Substitutions in an antibody Fv designed against the chaperone IpgE

Target, the bacterial chaperone protein IpgE: MEDLADVICRALGIPLIDIDDQAIMLDDDVLIYIEKEGDSINLLCPFCALPENINDLIYALSLNYSEKICLATDDEGGNLIARLDLTGINEFEDVYVNTEYYISRVRWLKDEFARRMKGY

Starting Fv: VH: QVQLVQSGAEVKKPGASVKVSCKASGYTFTSHLMHWVRQAPGQGLEWMGYIHPEYGFTKYNEKFRGKATMTSDTSASTAYMELSSLRSDDTAVYYCARTKRFRRDLDYWGQGTTVTVSS VL: DIVMTQSPSTLSASVGDRVTITCKASQDEYAERAWYQQKPGKAPKLLISDATNLQSGVPSRFSGSGSGTEFTLTISSLQPDDFATYFCQQANVYTTTFGQGTKLEIK

Co-folded model of the target and the binder:
Amino acid sequence: MEDLADVICRALGIPLIDIDDQAIMLDDDVLIYIEKEGDSINLLCPFCALPENINDLIYALSLNYSEKICLATDDEGGNLIARLDLTGINEFEDVYVNTEYYISRVRWLKDEFARRMKGY
Amino acid sequence: QVQLVQSGAEVKKPGASVKVSCKASGYTFTSHLMHWVRQAPGQGLEWMGYIHPEYGFTKYNEKFRGKATMTSDTSASTAYMELSSLRSDDTAVYYCARTKRFRRDLDYWGQGTTVTVSS
Amino acid sequence: DIVMTQSPSTLSASVGDRVTITCKASQDEYAERAWYQQKPGKAPKLLISDATNLQSGVPSRFSGSGSGTEFTLTISSLQPDDFATYFCQQANVYTTTFGQGTKLEIK
Repeated sequence: MEDLADVICRALGIPLIDIDDQAIMLDDDVLIYIEKEGDSINLLCPFCALPENINDLIYALSLNYSEKICLATDDEGGNLIARLDLTGINEFEDVYVNTEYYISRVRWLKDEFARRMKGY
Repeated sequence: QVQLVQSGAEVKKPGASVKVSCKASGYTFTSHLMHWVRQAPGQGLEWMGYIHPEYGFTKYNEKFRGKATMTSDTSASTAYMELSSLRSDDTAVYYCARTKRFRRDLDYWGQGTTVTVSS
Repeated sequence: DIVMTQSPSTLSASVGDRVTITCKASQDEYAERAWYQQKPGKAPKLLISDATNLQSGVPSRFSGSGSGTEFTLTISSLQPDDFATYFCQQANVYTTTFGQGTKLEIK
């Protein structure tokens, strides 16, 4: 039975290594953490600095209403974090498709918040 | 140098099938996805789907599900696309093109394979 | 379903002109955006990836811009070698859609 962390490593195209909060830089533009705790496994990406403008924070919250990916802040309140829960997804194709979705959304989020924080 | 070399032109009758090959060189074949794109005479580009060569799974444009079958042979660094039950409106140039994992821009293209279906 | 509208369909311009080709998507969805050049009898060639990233070997007179539902390809000073058909692409994890093409004719 292949472990879910191993399936994620295969999907990302990285070696099968012990995943203990190591950061993975994908294509020089997406920094991913794989967080494993018990049976739960999540992808995390700090994708921008936490916005100072309240309207940008409300916008981030509004994306949580309609999106599979959870937007949160880190413990220090320094960054917006994109989180995707992959717990219980064991088929390689499903892990790959969800990982593709996550990476695509992170790229969009980085661009979207960069635009908003520059004021266009 | 990255190269994608496709098999030669084909002339087929309606109802037949055709299998187009795309041989890759100049990069690690399994590090990229292989896409297939159709261009009917005088028309634009139409995405057909892709194959992930290392793992063999495919994703099809729904229009081509059941019509096209995409496969690969990693030992030969070659991707294949087979069209079944050919009709005259399958007449087109068929391109293979690659992209990095988790990207969708098609950075290198094959020269194209003309498939002509005529009665 | 994302519908891509590329304009204009045909563009006639003189050497040295600045030209702009526009692509508009029906929805402001997440998507990767690219531009391709195709000369008669040849495969398309990638010019711009991710809306703004100029590909290696593409002349600096080509540039891309835009966000949301609209993105553009600009040629700042048209050269004779730029006679071609141009296609935009918008893609997400599920589908890839091409614009219908713009034929650029040099007077």

The site comprises helical residues V7, R10 to L12 and a face running from F92 to W108, along with strand residues L26 and D29 and loop residues G13, D27 and E67. Binder residues carry the prefix H: (heavy chain) or L: (light chain), target residues have none, and numbering is sequential along each chain. All structures and outcomes here are model predictions, not experimental results.

1. H:Y50->L + H:F102->I + L:Y30->F alters three loops of the starting design, which has no reliable pose from which to read contacts. Next to this first running best, the variant is predicted to bind worse. It also lacks a reliable pose, so the cause is unclear.

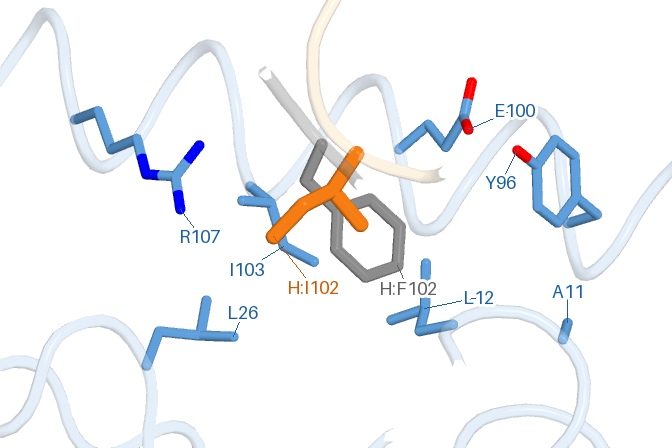
H:F102->I near L12, Y96 and I103, with the old side chain gray, the new one orange and target residues blue. Here and below, any dashes link polar atoms that lie close in one sampled model; the text follows the consensus of the predictions, so the two can differ.

2. H:F102->A + L:Y30->L replaces two aromatic residues whose partners are unknown. The predicted verdict is an impaired binder. No dependable pose emerges to explain it.

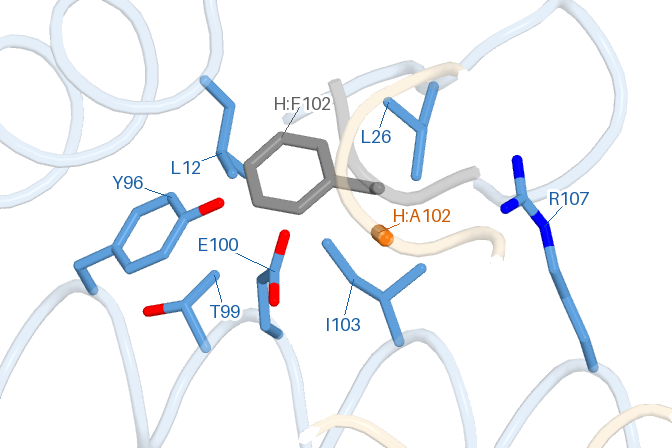
H:F102->A beside L12, L26 and Y96.

3. H:F102->L exchanges the same CDR-H3 ring for a branched side chain. As a result, computed affinity decreases. The pose stays uncertain, but hydrophobicity alone seems insufficient to replace phenylalanine in this background.

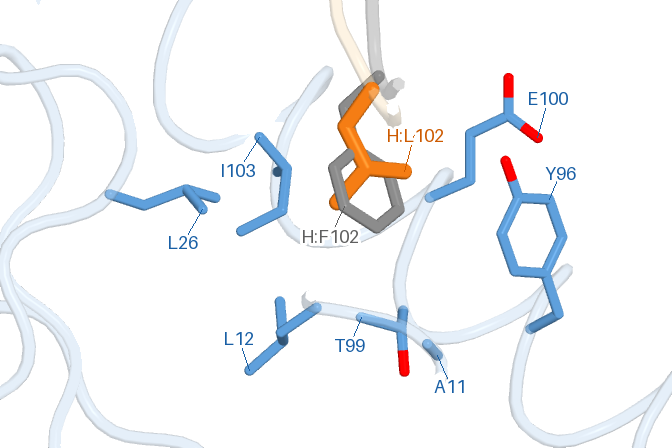
H:F102->L beside L12, Y96 and I103.

4. H:R101->Y replaces a CDR-H3 cation that has no assignable contacts. When introduced, it improves predicted binding and is carried forward. The complex now has a defined pose, with H:Y101 resting against Y96. An aromatic ring probably suits this largely nonpolar patch better than a flexible, charged chain.

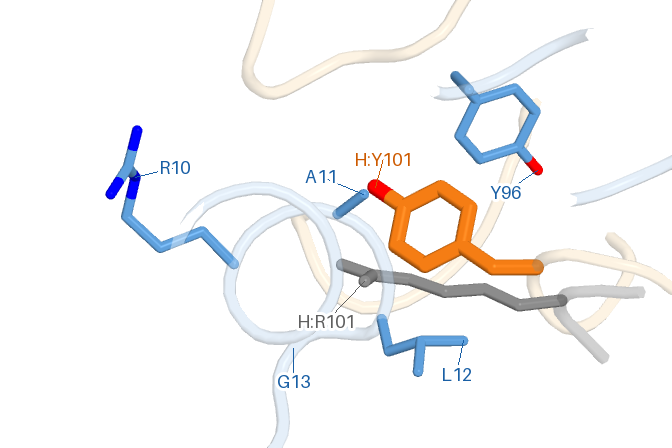
H:R101->Y beside A11, L12, G13 and Y96.

5. H:Y50->I + H:F102->Q changes a tyrosine that grazes Y96 and E100 and a phenylalanine nestled among L12, L26, Y96, T99, E100 and I103, whose backbone hydrogen-bonds to Y96 and R107. The variant is predicted to be strongly affinity-lowering. The defined pose is lost. A polar amide may fit the phenylalanine's mostly hydrophobic pocket poorly, although neither substitution is isolated.

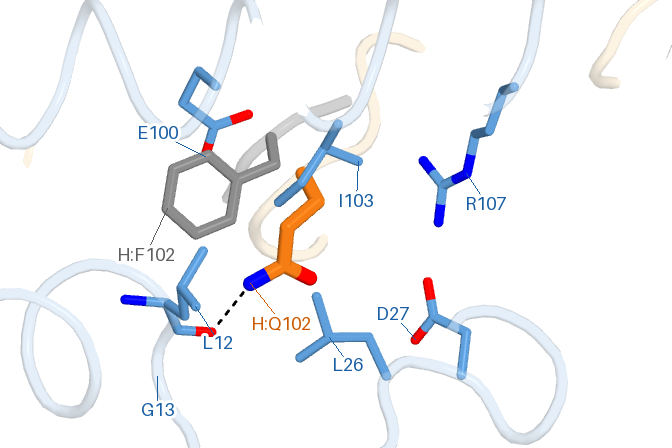
H:F102->Q beside L12, L26, E100 and I103.

6. H:L33->N + H:Y55->L + H:F102->I spans all three heavy-chain CDRs. H:L33 brushes Y96, H:Y55 hydrogen-bonds to R10 and lies against R10 and F92, and H:F102 occupies the pocket just described. Next to the running best, the variant is predicted to bind better, and all three substitutions are kept. H:N33 hydrogen-bonds to Y96, H:L55 contacts R10, A11 and F92, and H:I102 meets E100 and I103 while retaining the backbone bond to Y96. Nearby, H:H52 gains packing and a hydrogen bond at A11, and the H:E54 backbone bonds to R10. The H:K100 salt bridge to D27 disappears, as does a close approach of like charges between H:R103 and R107. The new hydrogen bonds may outweigh the losses, but no single substitution can be credited.

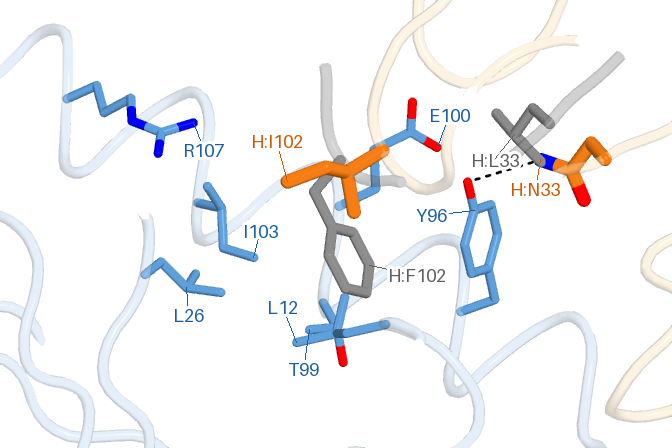
H:F102->I and H:L33->N beside Y96, E100 and I103.

7. H:Y101->I + H:I102->R replaces the ring covering A11, L12, G13 and Y96 and the isoleucine touching E100 and I103. The modelled verdict is an impaired binder. H:I101 contacts L12 and Y96 but no longer A11 or G13, while H:R102 forms a salt bridge with D27 and bonds to the L12 backbone. The H:E54 backbone bond to R10 is lost. The new polar contacts may not repay reduced ring packing and the cost of partly burying a charge.

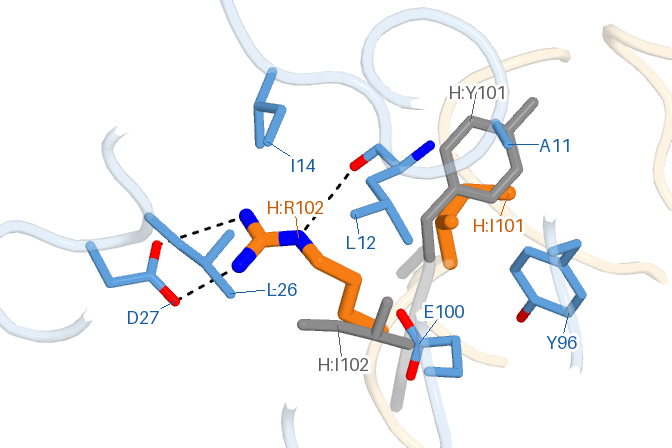
H:I102->R and H:Y101->I beside L12, L26, D27 and Y96.

8. H:H52->F replaces a histidine that sits against A11 and Y96 and hydrogen-bonds to the A11 backbone. As a result, predicted affinity decreases sharply. No reliable pose remains. Phenylalanine is larger and its ring cannot make that bond, which suggests a need for a compact polar ring.

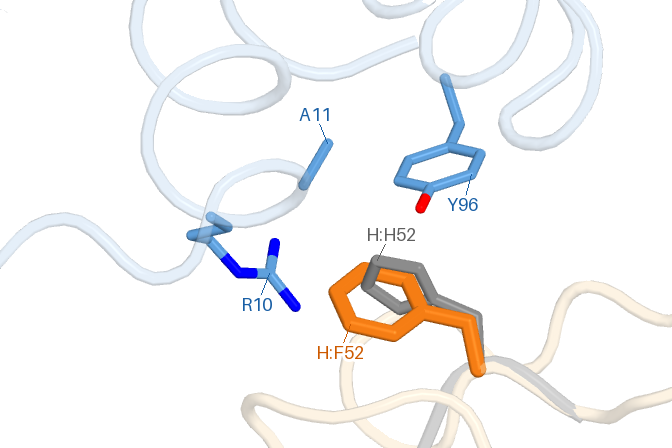
H:H52->F, laid onto the earlier design's pose, beside R10, A11 and Y96.

9. H:Y50->I + H:T58->R + H:Y101->Q changes residues in marginal contact with Y96 and E93, respectively, plus the ring over A11 to G13. When introduced, the set greatly impairs modelled binding. The pose becomes uncertain. Loss of ring packing is plausible, but either of the other substitutions could contribute.

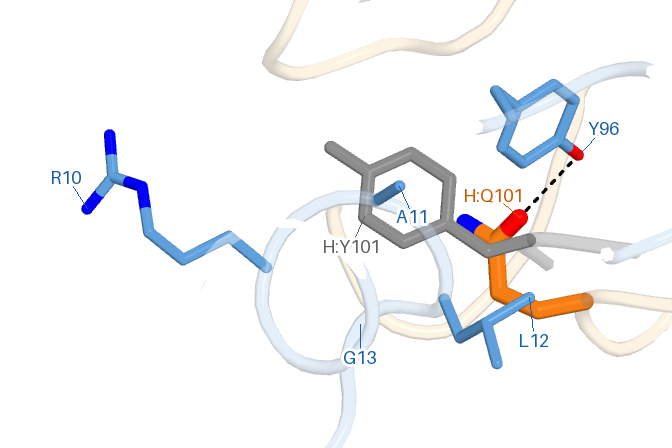
H:Y101->Q beside A11, L12, G13 and Y96.

10. H:Y50->F + H:Y101->F removes the hydroxyls from the tyrosine grazing Y96 and the one covering A11 to G13 and Y96. The variant is computed to be strongly affinity-lowering. H:F101 keeps the same packing partners, H:F50 has no persistent contact, and H:R103 moves close to the like-charged R107. These small shifts hardly explain so large a drop, though at least one hydroxyl appears to matter.

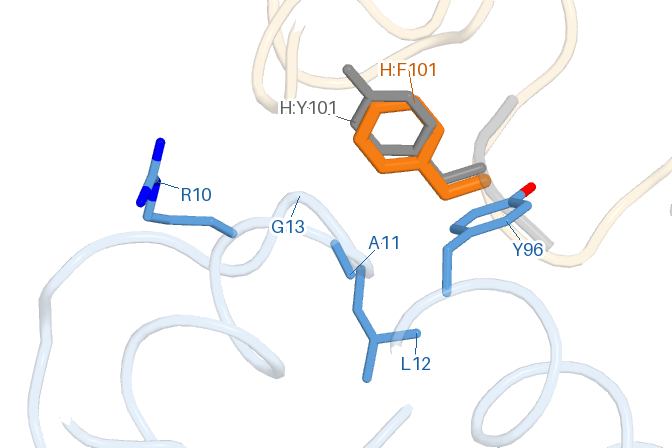
H:Y101->F beside A11, L12, G13 and Y96.

11. H:E54->H replaces a glutamate that holds R10 through packing, a backbone hydrogen bond and a salt bridge. Next to the running best, the variant is expected to bind worse. Histidine keeps the first two interactions and adds a bond to the R10 backbone, but this apparently does not compensate for the lost charge pair.

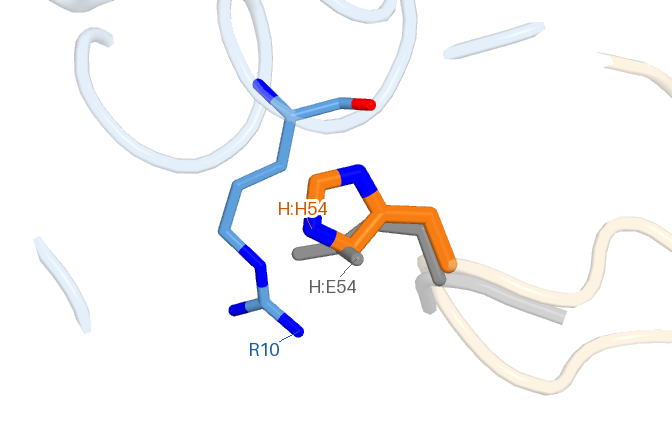
H:E54->H beside R10.

12. H:N33->W + H:Y101->L changes the asparagine bonded to Y96 and the ring spanning A11 to G13 and Y96. The predicted verdict is a severely impaired binder. It has no trustworthy pose. Tryptophan may crowd Y96 and leucine may cover less surface, but the effects cannot be separated.

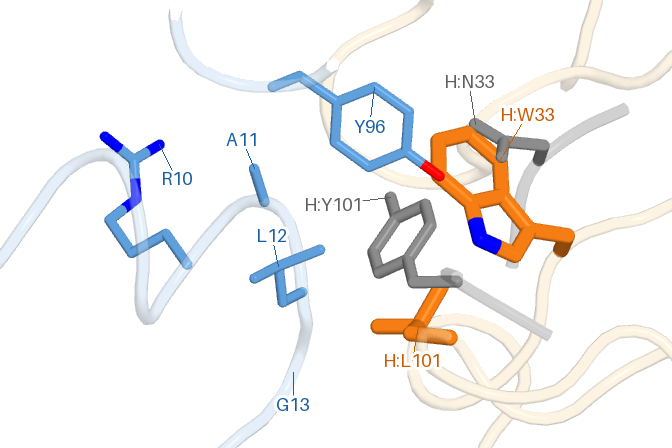
H:Y101->L and H:N33->W beside A11, L12 and Y96.

13. H:L55->Y + L:Y30->M restores tyrosine where leucine contacts R10, A11 and F92, and replaces a ring lying against R105 and W108. As a result, computed affinity falls steeply. The pose is no longer defined. Extra bulk at H:55, lost aromatic packing at L:30, or both could be responsible.

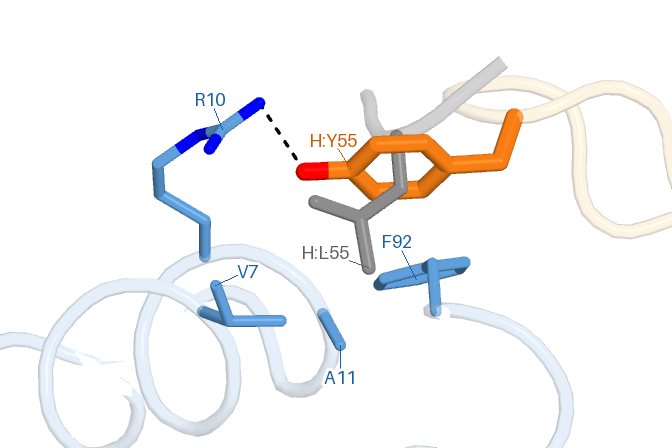
H:L55->Y beside V7, R10, A11 and F92.

14. H:F57->W + L:Y30->F enlarges the ring touching F92, E93 and Y96 and removes the hydroxyl from the one touching R105 and W108. When introduced, the pair greatly impairs predicted binding. With no reliable pose, crowding by tryptophan and a need for the hydroxyl both remain conjectures.

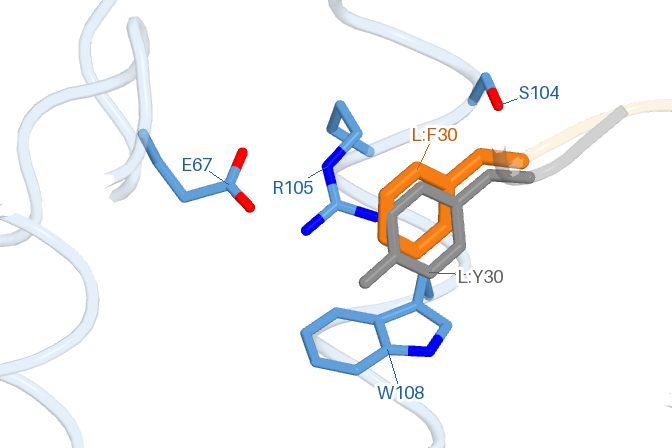
L:Y30->F, laid onto the earlier design's pose, beside E67, R105 and W108.

15. H:T99->S + H:R104->Q changes a threonine without lasting target contact and an arginine that lies against E100 and forms a salt bridge with it. The variant is predicted to be affinity-enhancing and becomes the running best. H:S99 likewise lacks a steady partner, while H:Q104 hydrogen-bonds to Y96. H:K100 regains its salt bridge to D27, H:I102 reaches L26, and the backbone bond to Y96 passes from H:I102 to H:Y101. CDR-H3 seems to settle into a better fit, through either substitution or both.

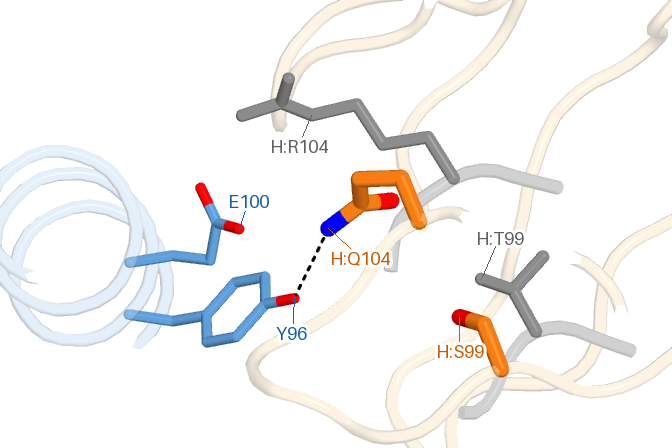
H:R104->Q and H:T99->S with Y96 and E100.

16. H:E54->D shortens the acidic side chain that lies along R10 and pairs with its charge. Next to the running best, the variant is predicted to bind worse. Aspartate retains the salt bridge and backbone bond, and H:K59 gains packing against E93, but packing against R10 is lost. Length therefore appears to matter as well as charge.

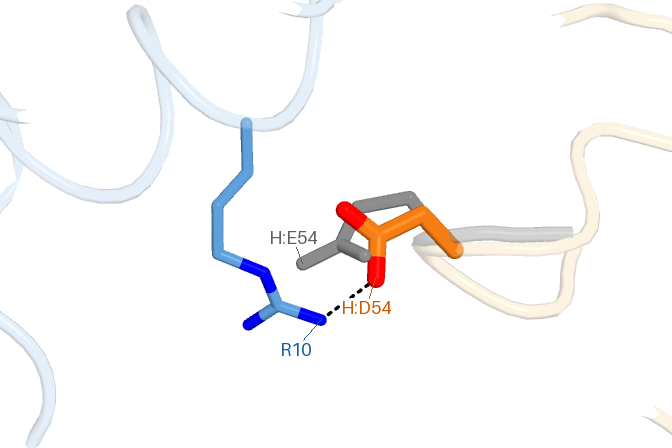
H:E54->D beside R10.

The best design overall is variant 15, which carries H:L33->N + H:Y55->L + H:T99->S + H:R101->Y + H:F102->I + H:R104->Q. It has a confidently modelled interface and is predicted to bind far better than the start.

Final Fv: VH: QVQLVQSGAEVKKPGASVKVSCKASGYTFTSHNMHWVRQAPGQGLEWMGYIHPELGFTKYNEKFRGKATMTSDTSASTAYMELSSLRSDDTAVYYCARSKYIRQDLDYWGQGTTVTVSS VL: DIVMTQSPSTLSASVGDRVTITCKASQDEYAERAWYQQKPGKAPKLLISDATNLQSGVPSRFSGSGSGTEFTLTISSLQPDDFATYFCQQANVYTTTFGQGTKLEIK

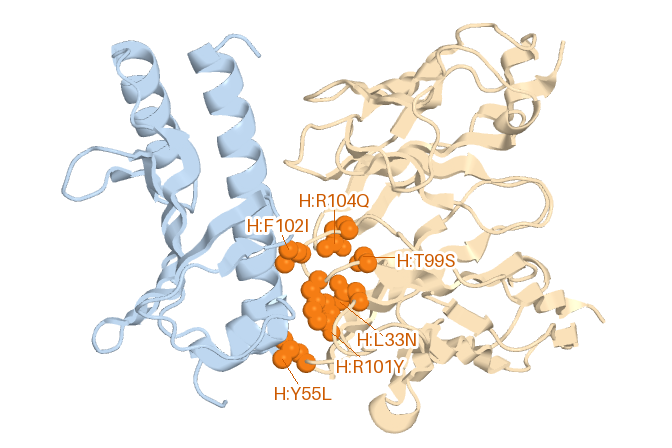
The final complex, with IpgE pale blue, the Fv pale orange and side chains that differ from the start as orange spheres.

The predictions favor a binder that surrounds Y96, with hydrogen-bonding amides at H:33 and H:104 and packing from H:Y50, H:H52, H:F57 and L:V93. Single substitutions give the clearest evidence along R10 to G13, favoring tyrosine at H:101, histidine at H:52 for the A11 backbone, and glutamate at H:54 for R10. Hydrophobic side chains at H:55 and H:102, here leucine and isoleucine, are supported as part of a combination. At the rim, H:K59 pairs with E93, H:K100 with D27, H:R103 with D27 and D29, and L:E32 with R107, while L:Y30 lies against W108 and hydrogen-bonds to E67 and R105.

The predictions disfavor phenylalanine at H:52 and histidine or aspartate at H:54. Less certainly, because the substitutions come in groups, they also disfavor polar residues at H:102, tryptophan at H:33 or H:57, and replacing the tyrosines at H:50 and L:30.